A protein surface that mixes charged side chains, exposed backbone and nonpolar patches poses a chemical problem: a binder must cover the greasy parts while finding partners for the polar groups it buries. Here the surface belongs to an AMP-binding enzyme C-terminal domain-containing protein, and the binder is a nanobody. Every structure and verdict below reflects how a predictive model sees the interface, and none comes from an experiment.

Target sequence: MTSRKKDLLIINGRNHDPQTVEWAAAEVPGLRKGNVVAFTRPGRTTEEVVIVAELRGGHAATVARQVRGHIQTKLSLPVAEVLLLVPGELPKTSSGKVRRSRTRQHYLEGTLHGGVLQAK

Starting nanobody: EVQLVESGGGLVQAGGSLRLSCAASGSISSINQMGWYRQAPGKQRVVVASIFSSGGAYYSNSVKGRFTISRDNAKNTVYLQMNSLKPEDTAVYYCWLIGEDYLLYWGQGTQVTVSS

In silico complex, binder last:
Amino acid sequence: MTSRKKDLLIINGRNHDPQTVEWAAAEVPGLRKGNVVAFTRPGRTTEEVVIVAELRGGHAATVARQVRGHIQTKLSLPVAEVLLLVPGELPKTSSGKVRRSRTRQHYLEGTLHGGVLQAK
Amino acid sequence: EVQLVESGGGLVQAGGSLRLSCAASGSISSINQMGWYRQAPGKQRVVVASIFSSGGAYYSNSVKGRFTISRDNAKNTVYLQMNSLKPEDTAVYYCWLIGEDYLLYWGQGTQVTVSS
């Protein structure tokens, strides 16, 4: 029996479904559904939202800025960081689904590694 | 090229304190995350603490309340204040960072030995 609490992003007392954030971020050209992960990291006074995604098109700096702006506009949710990775670098299950908890663990531990496509 | 230089390790008695420092130099325009790993003899390397450019910090459960990570963004330097040291904290401590290139860099390590 699995007793599962919702995997919510709780920011300034407001609940956000991580999947809703991930889907909204994927609306930005250059990203794709299923290749975006949203989670929180510790902030100075509150938790902060981080988005990690595989870059499928466009310039990384432009896409990152567009993601941050889009999420702020659509969801009123500040995003502390947008990380854009080489396609295929997000942790995934054998069936190809992204692993949010694993990605967050790697991020916090400083072991999330993947080249940024925007380099030039 | 990015270079990391650790300092502050040494021998200390249980219950004592040490402060580790790590300065990053070289071709660095910004640093997204800095932190510390440690590796005890015969053990795998494990995370100790990390700190983000915002100042938010993450700690492993084994060090929470005893260790404090901080950073000086102007000097590209990370610090680890280690209080209430225990023999099980004996390890080589490695500084690391993740820069704007999203690559992980780490130093050569500094030995911390806590005697009972």

Residues are numbered sequentially along each chain, without an antibody numbering scheme. Each trial edits the template, meaning the best design so far.

## Trial 1: positions 54 and 56

Problem: What do S54G and G56E do in the binder's CDR2 loop?

Solution: The calculation strongly disfavors them and finds no reliable pose. In the template, S54 hydrogen-bonds to target E48 and, through its backbone, to target R44, while G56 grazes target P42, G43 and R44. Losing the hydroxyl or crowding that loop could each be responsible.

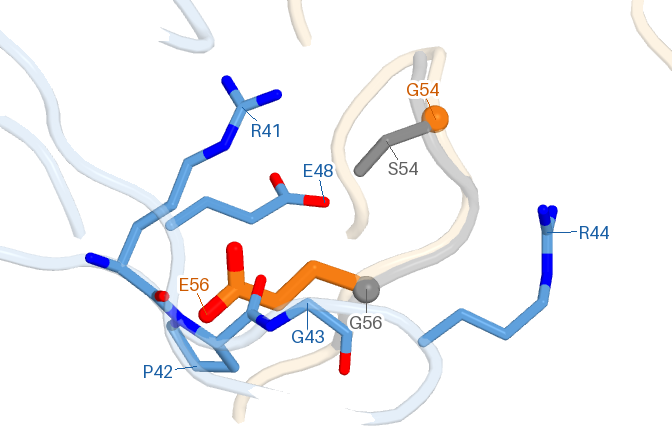
S54G and G56E laid onto the template's pose near target P42, R44 and E48, with old side chains gray, new ones orange and target residues blue. These views use one predicted model apiece and draw its polar contacts as dashes; the text follows the consensus of the predictions, so the two can differ.

## Trial 2: positions 52 and 54

Problem: How does CDR2 fare with F52N and S54M?

Solution: This pair is heavily disfavored, with no trustworthy pose. F52 normally rests against target R41, Y107 and L108. Asparagine offers much less nonpolar surface, and methionine cannot reproduce serine's hydrogen bond to target E48.

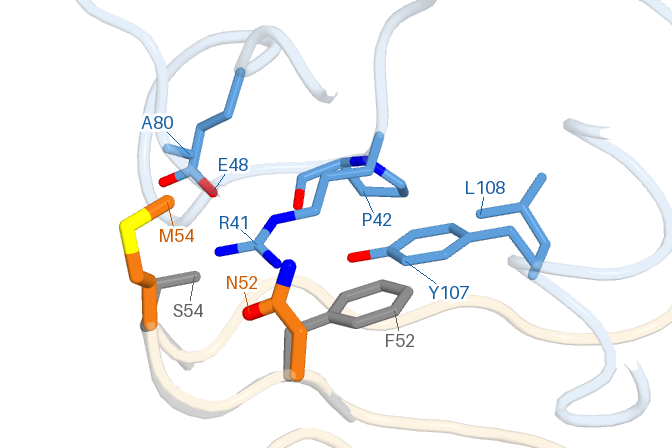
F52N and S54M laid onto the template's pose near target R41, E48, Y107 and L108.

## Trial 3: positions 57 and 58

Problem: What follows from A57T and Y58R at the end of CDR2?

Solution: The calculation strongly disfavors the variant and cannot place it confidently. A57 only brushes target P42, whereas Y58 lies against target L108. Trading a ring for a charge beside leucine is the likelier cost.

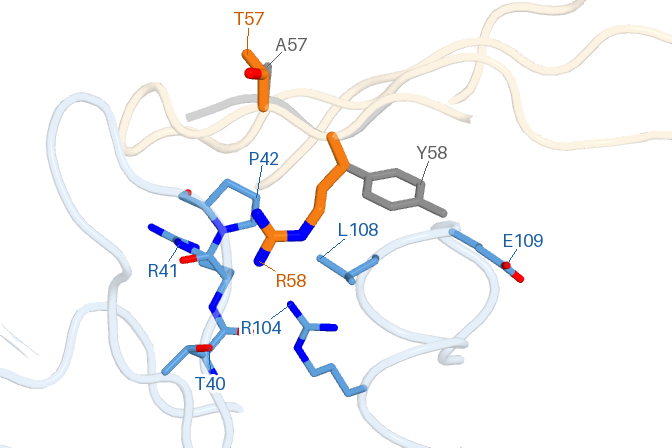
Y58R and A57T laid onto the template's pose near target P42 and L108.

## Trial 4: positions 32 and 52

Problem: How is N32K in CDR1 received alongside F52I?

Solution: The edits are sharply disfavored, and the pose is uncertain. N32 lies at the fringe of target E81, so lysine might seem a natural partner. Isoleucine, however, lacks the flat face that F52 presents to target R41, Y107 and L108, which may outweigh any attraction.

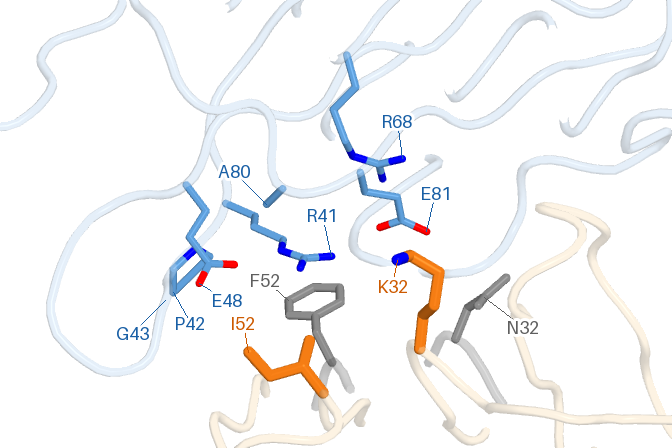
F52I and N32K with target R41, E48 and E81.

## Trial 5: positions 58 and 102

Problem: What happens with Y58N in CDR2 and Y102W in CDR3?

Solution: They are strongly disfavored, and no dependable pose emerges. Asparagine would cover less of target L108, while tryptophan may be too bulky where Y102 meets target L83 and V116. The two effects cannot be separated.

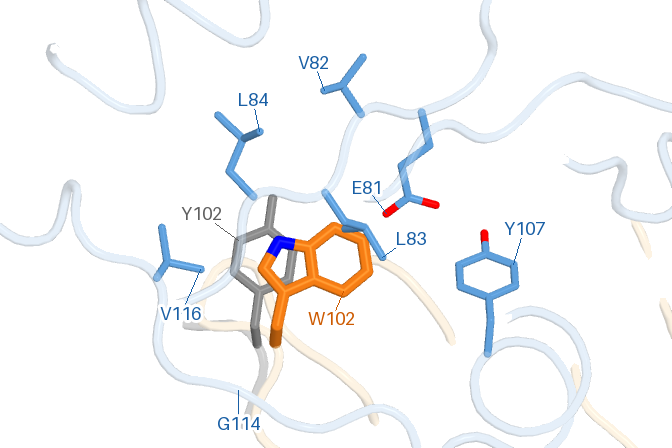
Y102W laid onto the template's pose near target L83 and V116.

## Trial 6: positions 101 and 104

Problem: What do D101N and L104I bring to CDR3?

Solution: The calculation favors them, and both enter the template. Neither old residue holds a steady contact; now N101 grazes target V116 and I104 grazes target G110. Such light touches explain little, though removing a charge or changing a side chain's branching might settle the loop.

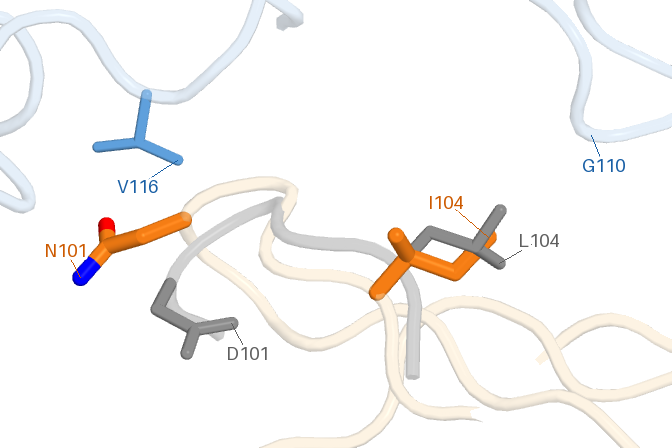
L104I and D101N near target G110 and V116, with the old binder laid onto the new pose.

## Trial 7: positions 30 and 33

Problem: How does CDR1 respond to S30D and Q33R?

Solution: The pair is favored and carried forward. Q33 hydrogen-bonds to the backbone of target Y107 and L108; R33 keeps only the Y107 bond but also packs against that residue. Position 30 makes no steady contact either way, so arginine's long, flat-tipped side chain plausibly supplies the gain. It comes despite binder S50 losing its bond to target L108 and binder W96 leaving target E109.

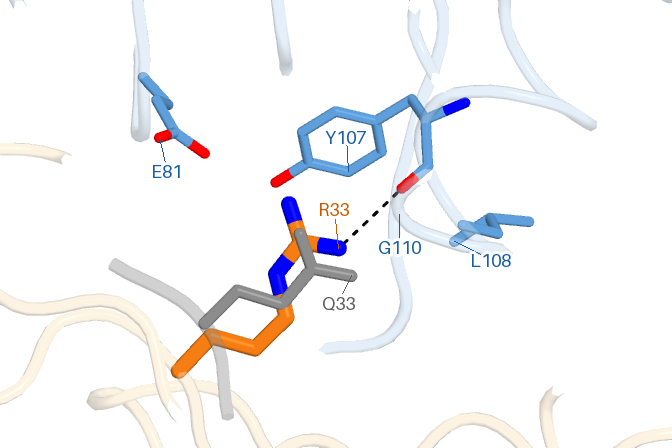
Q33R with target E81, Y107, L108 and G110.

## Trial 8: positions 54 and 56

Problem: What is the effect of S54Q and G56Q in CDR2?

Solution: The calculation strongly disfavors them, leaving the pose unresolved. Glutamine can hydrogen-bond, but it may overshoot target E48, which S54 reaches. A second glutamine may crowd target P42 through R44, where G56 needs almost no room.

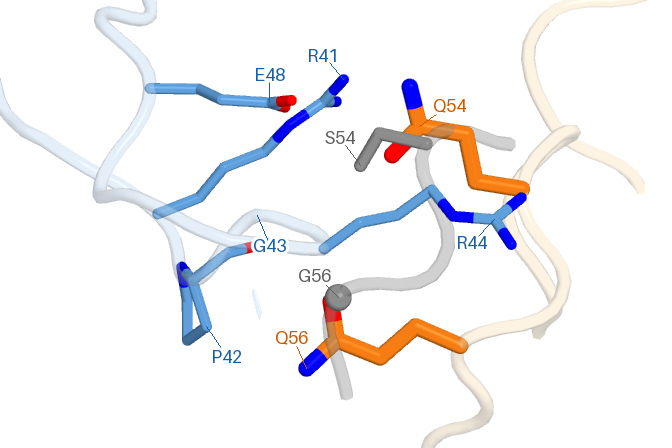
S54Q and G56Q with target P42, G43, R44 and E48.

## Trial 9: positions 58 and 103

Problem: How do Y58I in CDR2 and L103I in CDR3 compare with the template?

Solution: They are heavily disfavored. I58 still packs against target L108 and adds target P42, while position 103 loses a faint touch on target A119. Binder Y102 gains target H113, but binder V47 and W96 lose target E109 and G110, respectively. A locally reasonable swap may unsettle packing elsewhere.

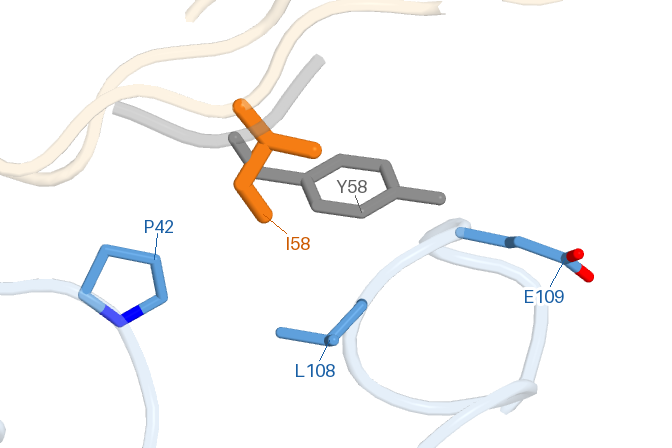
Y58I with target P42, L108 and E109.

## Trial 10: positions 50 and 54

Problem: What comes of S50P and S54R in CDR2?

Solution: The calculation strongly disfavors this variant, and its pose shifts. Position 50 skims target L108 before and after. R54 lies against target E48 and A80, but gives up serine's hydrogen bonds and brings positive charge close to target R41 and R68. Repulsion probably outweighs a new bond from binder R33 to target Y107, and proline may also strain the binder.

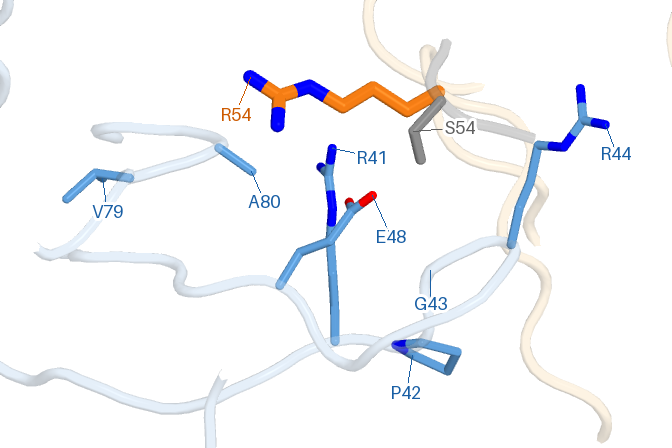
S54R with target R41, R44, E48 and A80.

## Trial 11: positions 54 and 58

Problem: Where do S54G and Y58V leave CDR2?

Solution: Both together are strongly disfavored. G54 retains a backbone bond with target R44 but loses target E48, and V58 packs against target P42 instead of L108. Binder N32 switches its hydrogen bond from target E81 to R41, and binder W96 leaves target G110. The smaller side chains seem to give up useful anchors.

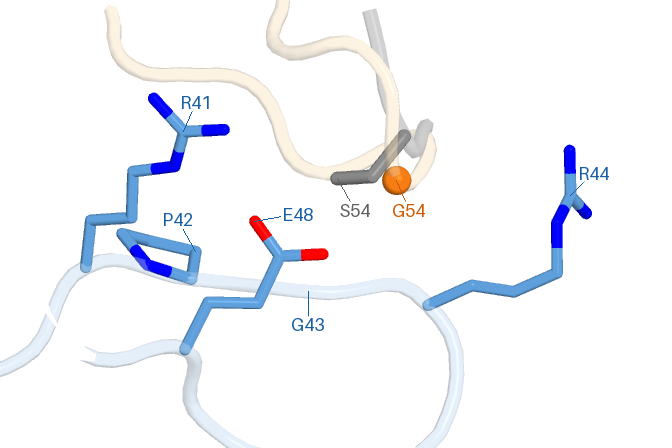
S54G with target R41, R44 and E48.

## Trial 12: positions 33 and 56

Problem: What results from R33A in CDR1 with G56P in CDR2?

Solution: The calculation sharply disfavors the pair and settles on no convincing pose. Alanine cannot supply R33's hydrogen bond to target Y107 or match its packing. Proline also restricts the backbone beside target P42 through R44, where glycine leaves it free.

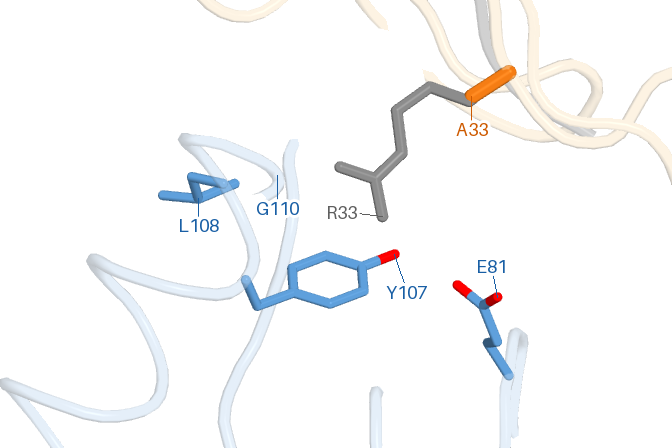
R33A laid onto the template's pose near target Y107 and L108.

## Trial 13: positions 33 and 50

Problem: How does the binder take R33S in CDR1 and S50P in CDR2?

Solution: The variant is strongly disfavored. S33 loses target Y107 and merely brushes target E81, while P50, like serine, skims target L108. Binder Y37 gains a bond to the backbone of target G110 as binder W96 loses its packing there. Serine appears too short, though proline may share the blame.

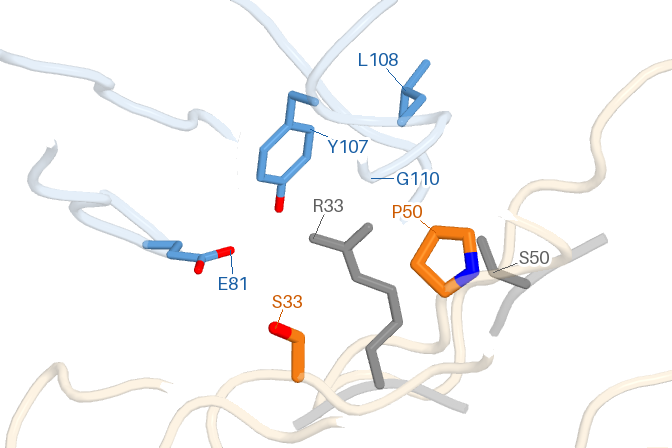
R33S and S50P with target E81, Y107, L108 and G110.

## Trial 14: positions 33 and 101

Problem: What if R33Q and N101D restore two starting residues?

Solution: The calculation heavily disfavors this, with no secure pose. The edits remove arginine from target Y107 and put a charge where N101 grazes target Q118 and A119. At least one of these template residues seems to matter, but which is unclear.

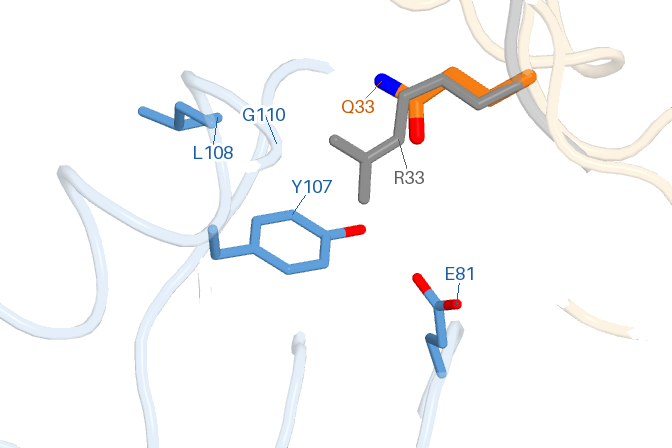
R33Q laid onto the template's pose near target Y107 and L108.

## Trial 15: positions 53 and 99

Problem: What do S53E in CDR2 and G99S in CDR3 change?

Solution: They are favored by the calculation and join the template. S53 hardly reaches target R41, whereas E53 forms a salt bridge with it. Position 99 has no steady contact in either form, yet binder Y102 gains packing against target E81 while binder W96 leaves target G110. Charge pairing or a reshaped CDR3 could account for the gain.

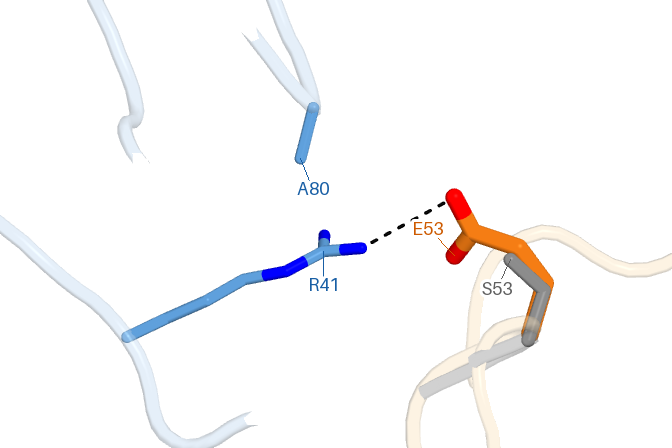
S53E with target R41 and A80.

## Trial 16: positions 33 and 104

Problem: How does R33Q in CDR1 fare with I104K in CDR3?

Solution: The pair is neither favored nor disfavored, so the template stays. Q33 bonds to the backbone of target L108 instead of Y107, and K104 trades packing on target H113 for a bond to the backbone of target G110. Binder S50 and F52 regain target L108, while binder Y102 loses its hold on target E81 and Q118. The exchanges apparently balance, so arginine is not indispensable.

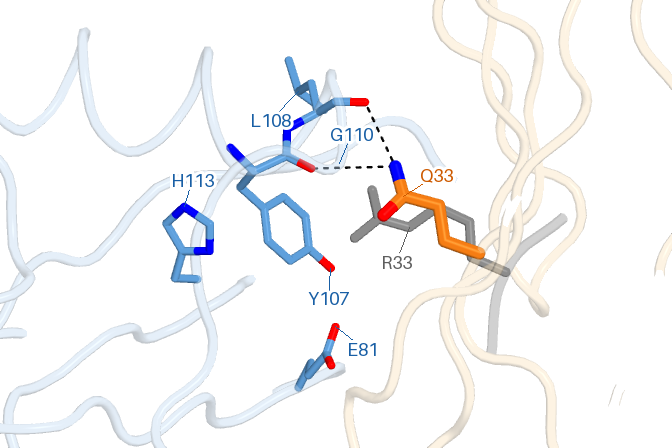
R33Q with target Y107, L108, G110 and H113.

## Trial 17: positions 32 and 56

Problem: What is the verdict on N32K in CDR1 with G56S in CDR2?

Solution: The calculation strongly disfavors them. S56 goes from glycine's light touch to packing against target P42 and G43 and bonding to the backbone of target R44. However, K32 only rests against target E81, losing asparagine's hydrogen bond, and binder Y102 loses packing on target E81 and A119. These losses may outweigh the new contacts, or position 56 may need glycine's flexibility.

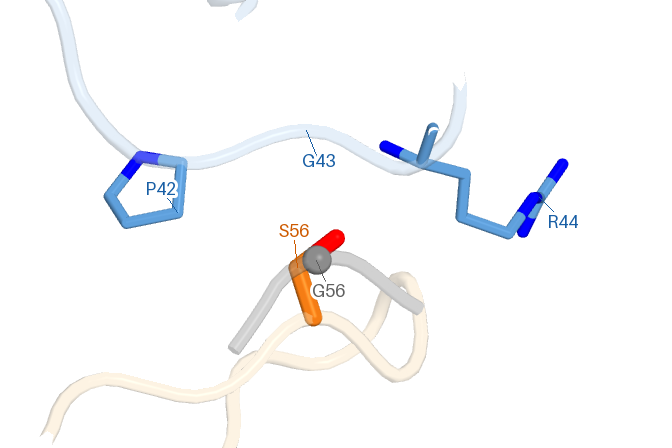
G56S with target P42, G43 and R44.

## Trial 18: positions 33 and 104

Problem: How do R33L in CDR1 and I104T in CDR3 perform?

Solution: They are heavily disfavored. L33 only brushes target Y107, L108 and G110, and its side chain cannot hydrogen-bond. T104 loses target H113 with nothing in return. Binder N32 loses its bond to target E81, and binder Y102 leaves target Q118 and A119. Renewed contacts with target L108 and G110 seemingly cannot compensate.

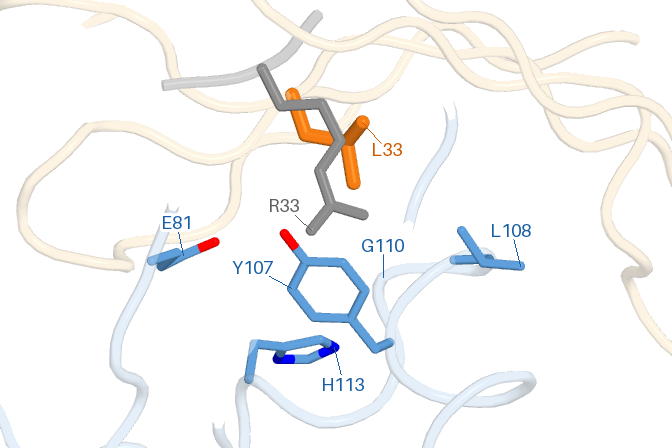
R33L with target Y107, L108, G110 and H113.

## Trial 19: positions 53 and 57

Problem: What difference do E53S and A57T make in CDR2?

Solution: The calculation is essentially indifferent, and the template is kept. The salt bridge to target R41 fades to a light touch, while T57 grazes target P42 just as alanine does. Unless threonine compensates, the bridge contributes little, which hints that G99S matters in trial 15. Threonine's tolerance here also points toward Y58R as the cost in trial 3.

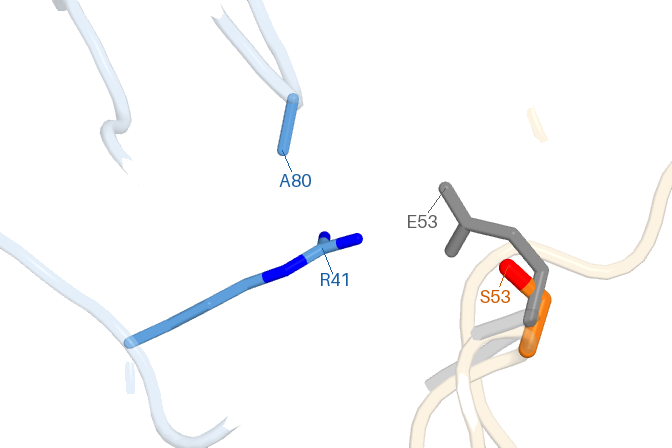
E53S with target R41 and A80.

## What the target asks of a binder

The best design comes from trial 15 and carries S30D, Q33R, S53E, G99S, D101N and L104I. The calculation strongly favors it over the start, and its predicted interface is confident.

Final nanobody: EVQLVESGGGLVQAGGSLRLSCAASGSISDINRMGWYRQAPGKQRVVVASIFESGGAYYSNSVKGRFTISRDNAKNTVYLQMNSLKPEDTAVYYCWLISENYLIYWGQGTQVTVSS

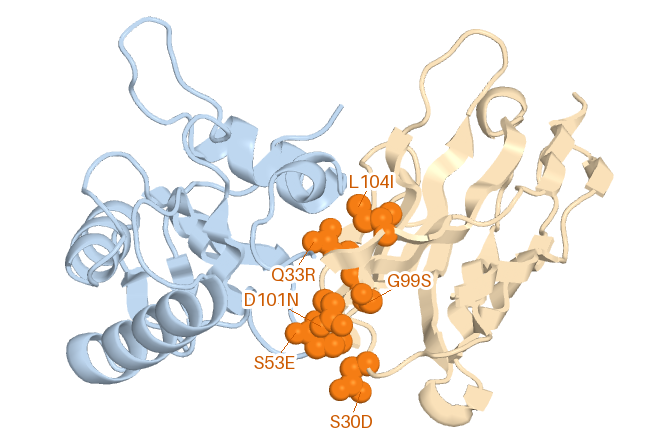
The final complex, with the target pale blue, the binder pale orange and the side chains that differ from the start as orange spheres.

Because edits come in pairs, preferences at single positions remain inferences. The predictions favor aromatic side chains at three binder positions: F52 against target R41 and Y107, Y58 against target L108, and Y102 across target L83, V116, Q118 and A119, with a hydrogen bond to target E81.

They also favor polar groups of suitable reach. Binder N32 bonds to target E81 and binder S54 to target E48, with glycine retained nearby at 56. Position 33 suits a long hydrogen-bond donor for the backbone of target Y107 or L108: arginine, or glutamine in some settings. Binder I104 packs against target H113, though lysine can find another partner, and framework Y37 and V47 hold target E109. The salt bridge from binder E53 to target R41 appears optional.

The predictions argue against replacing those aromatic residues, placing short or nonpolar side chains at 33, putting lysine at 32 or proline at 50, and changing 54 or 56, particularly in a way that brings positive charge near target R41 and R68.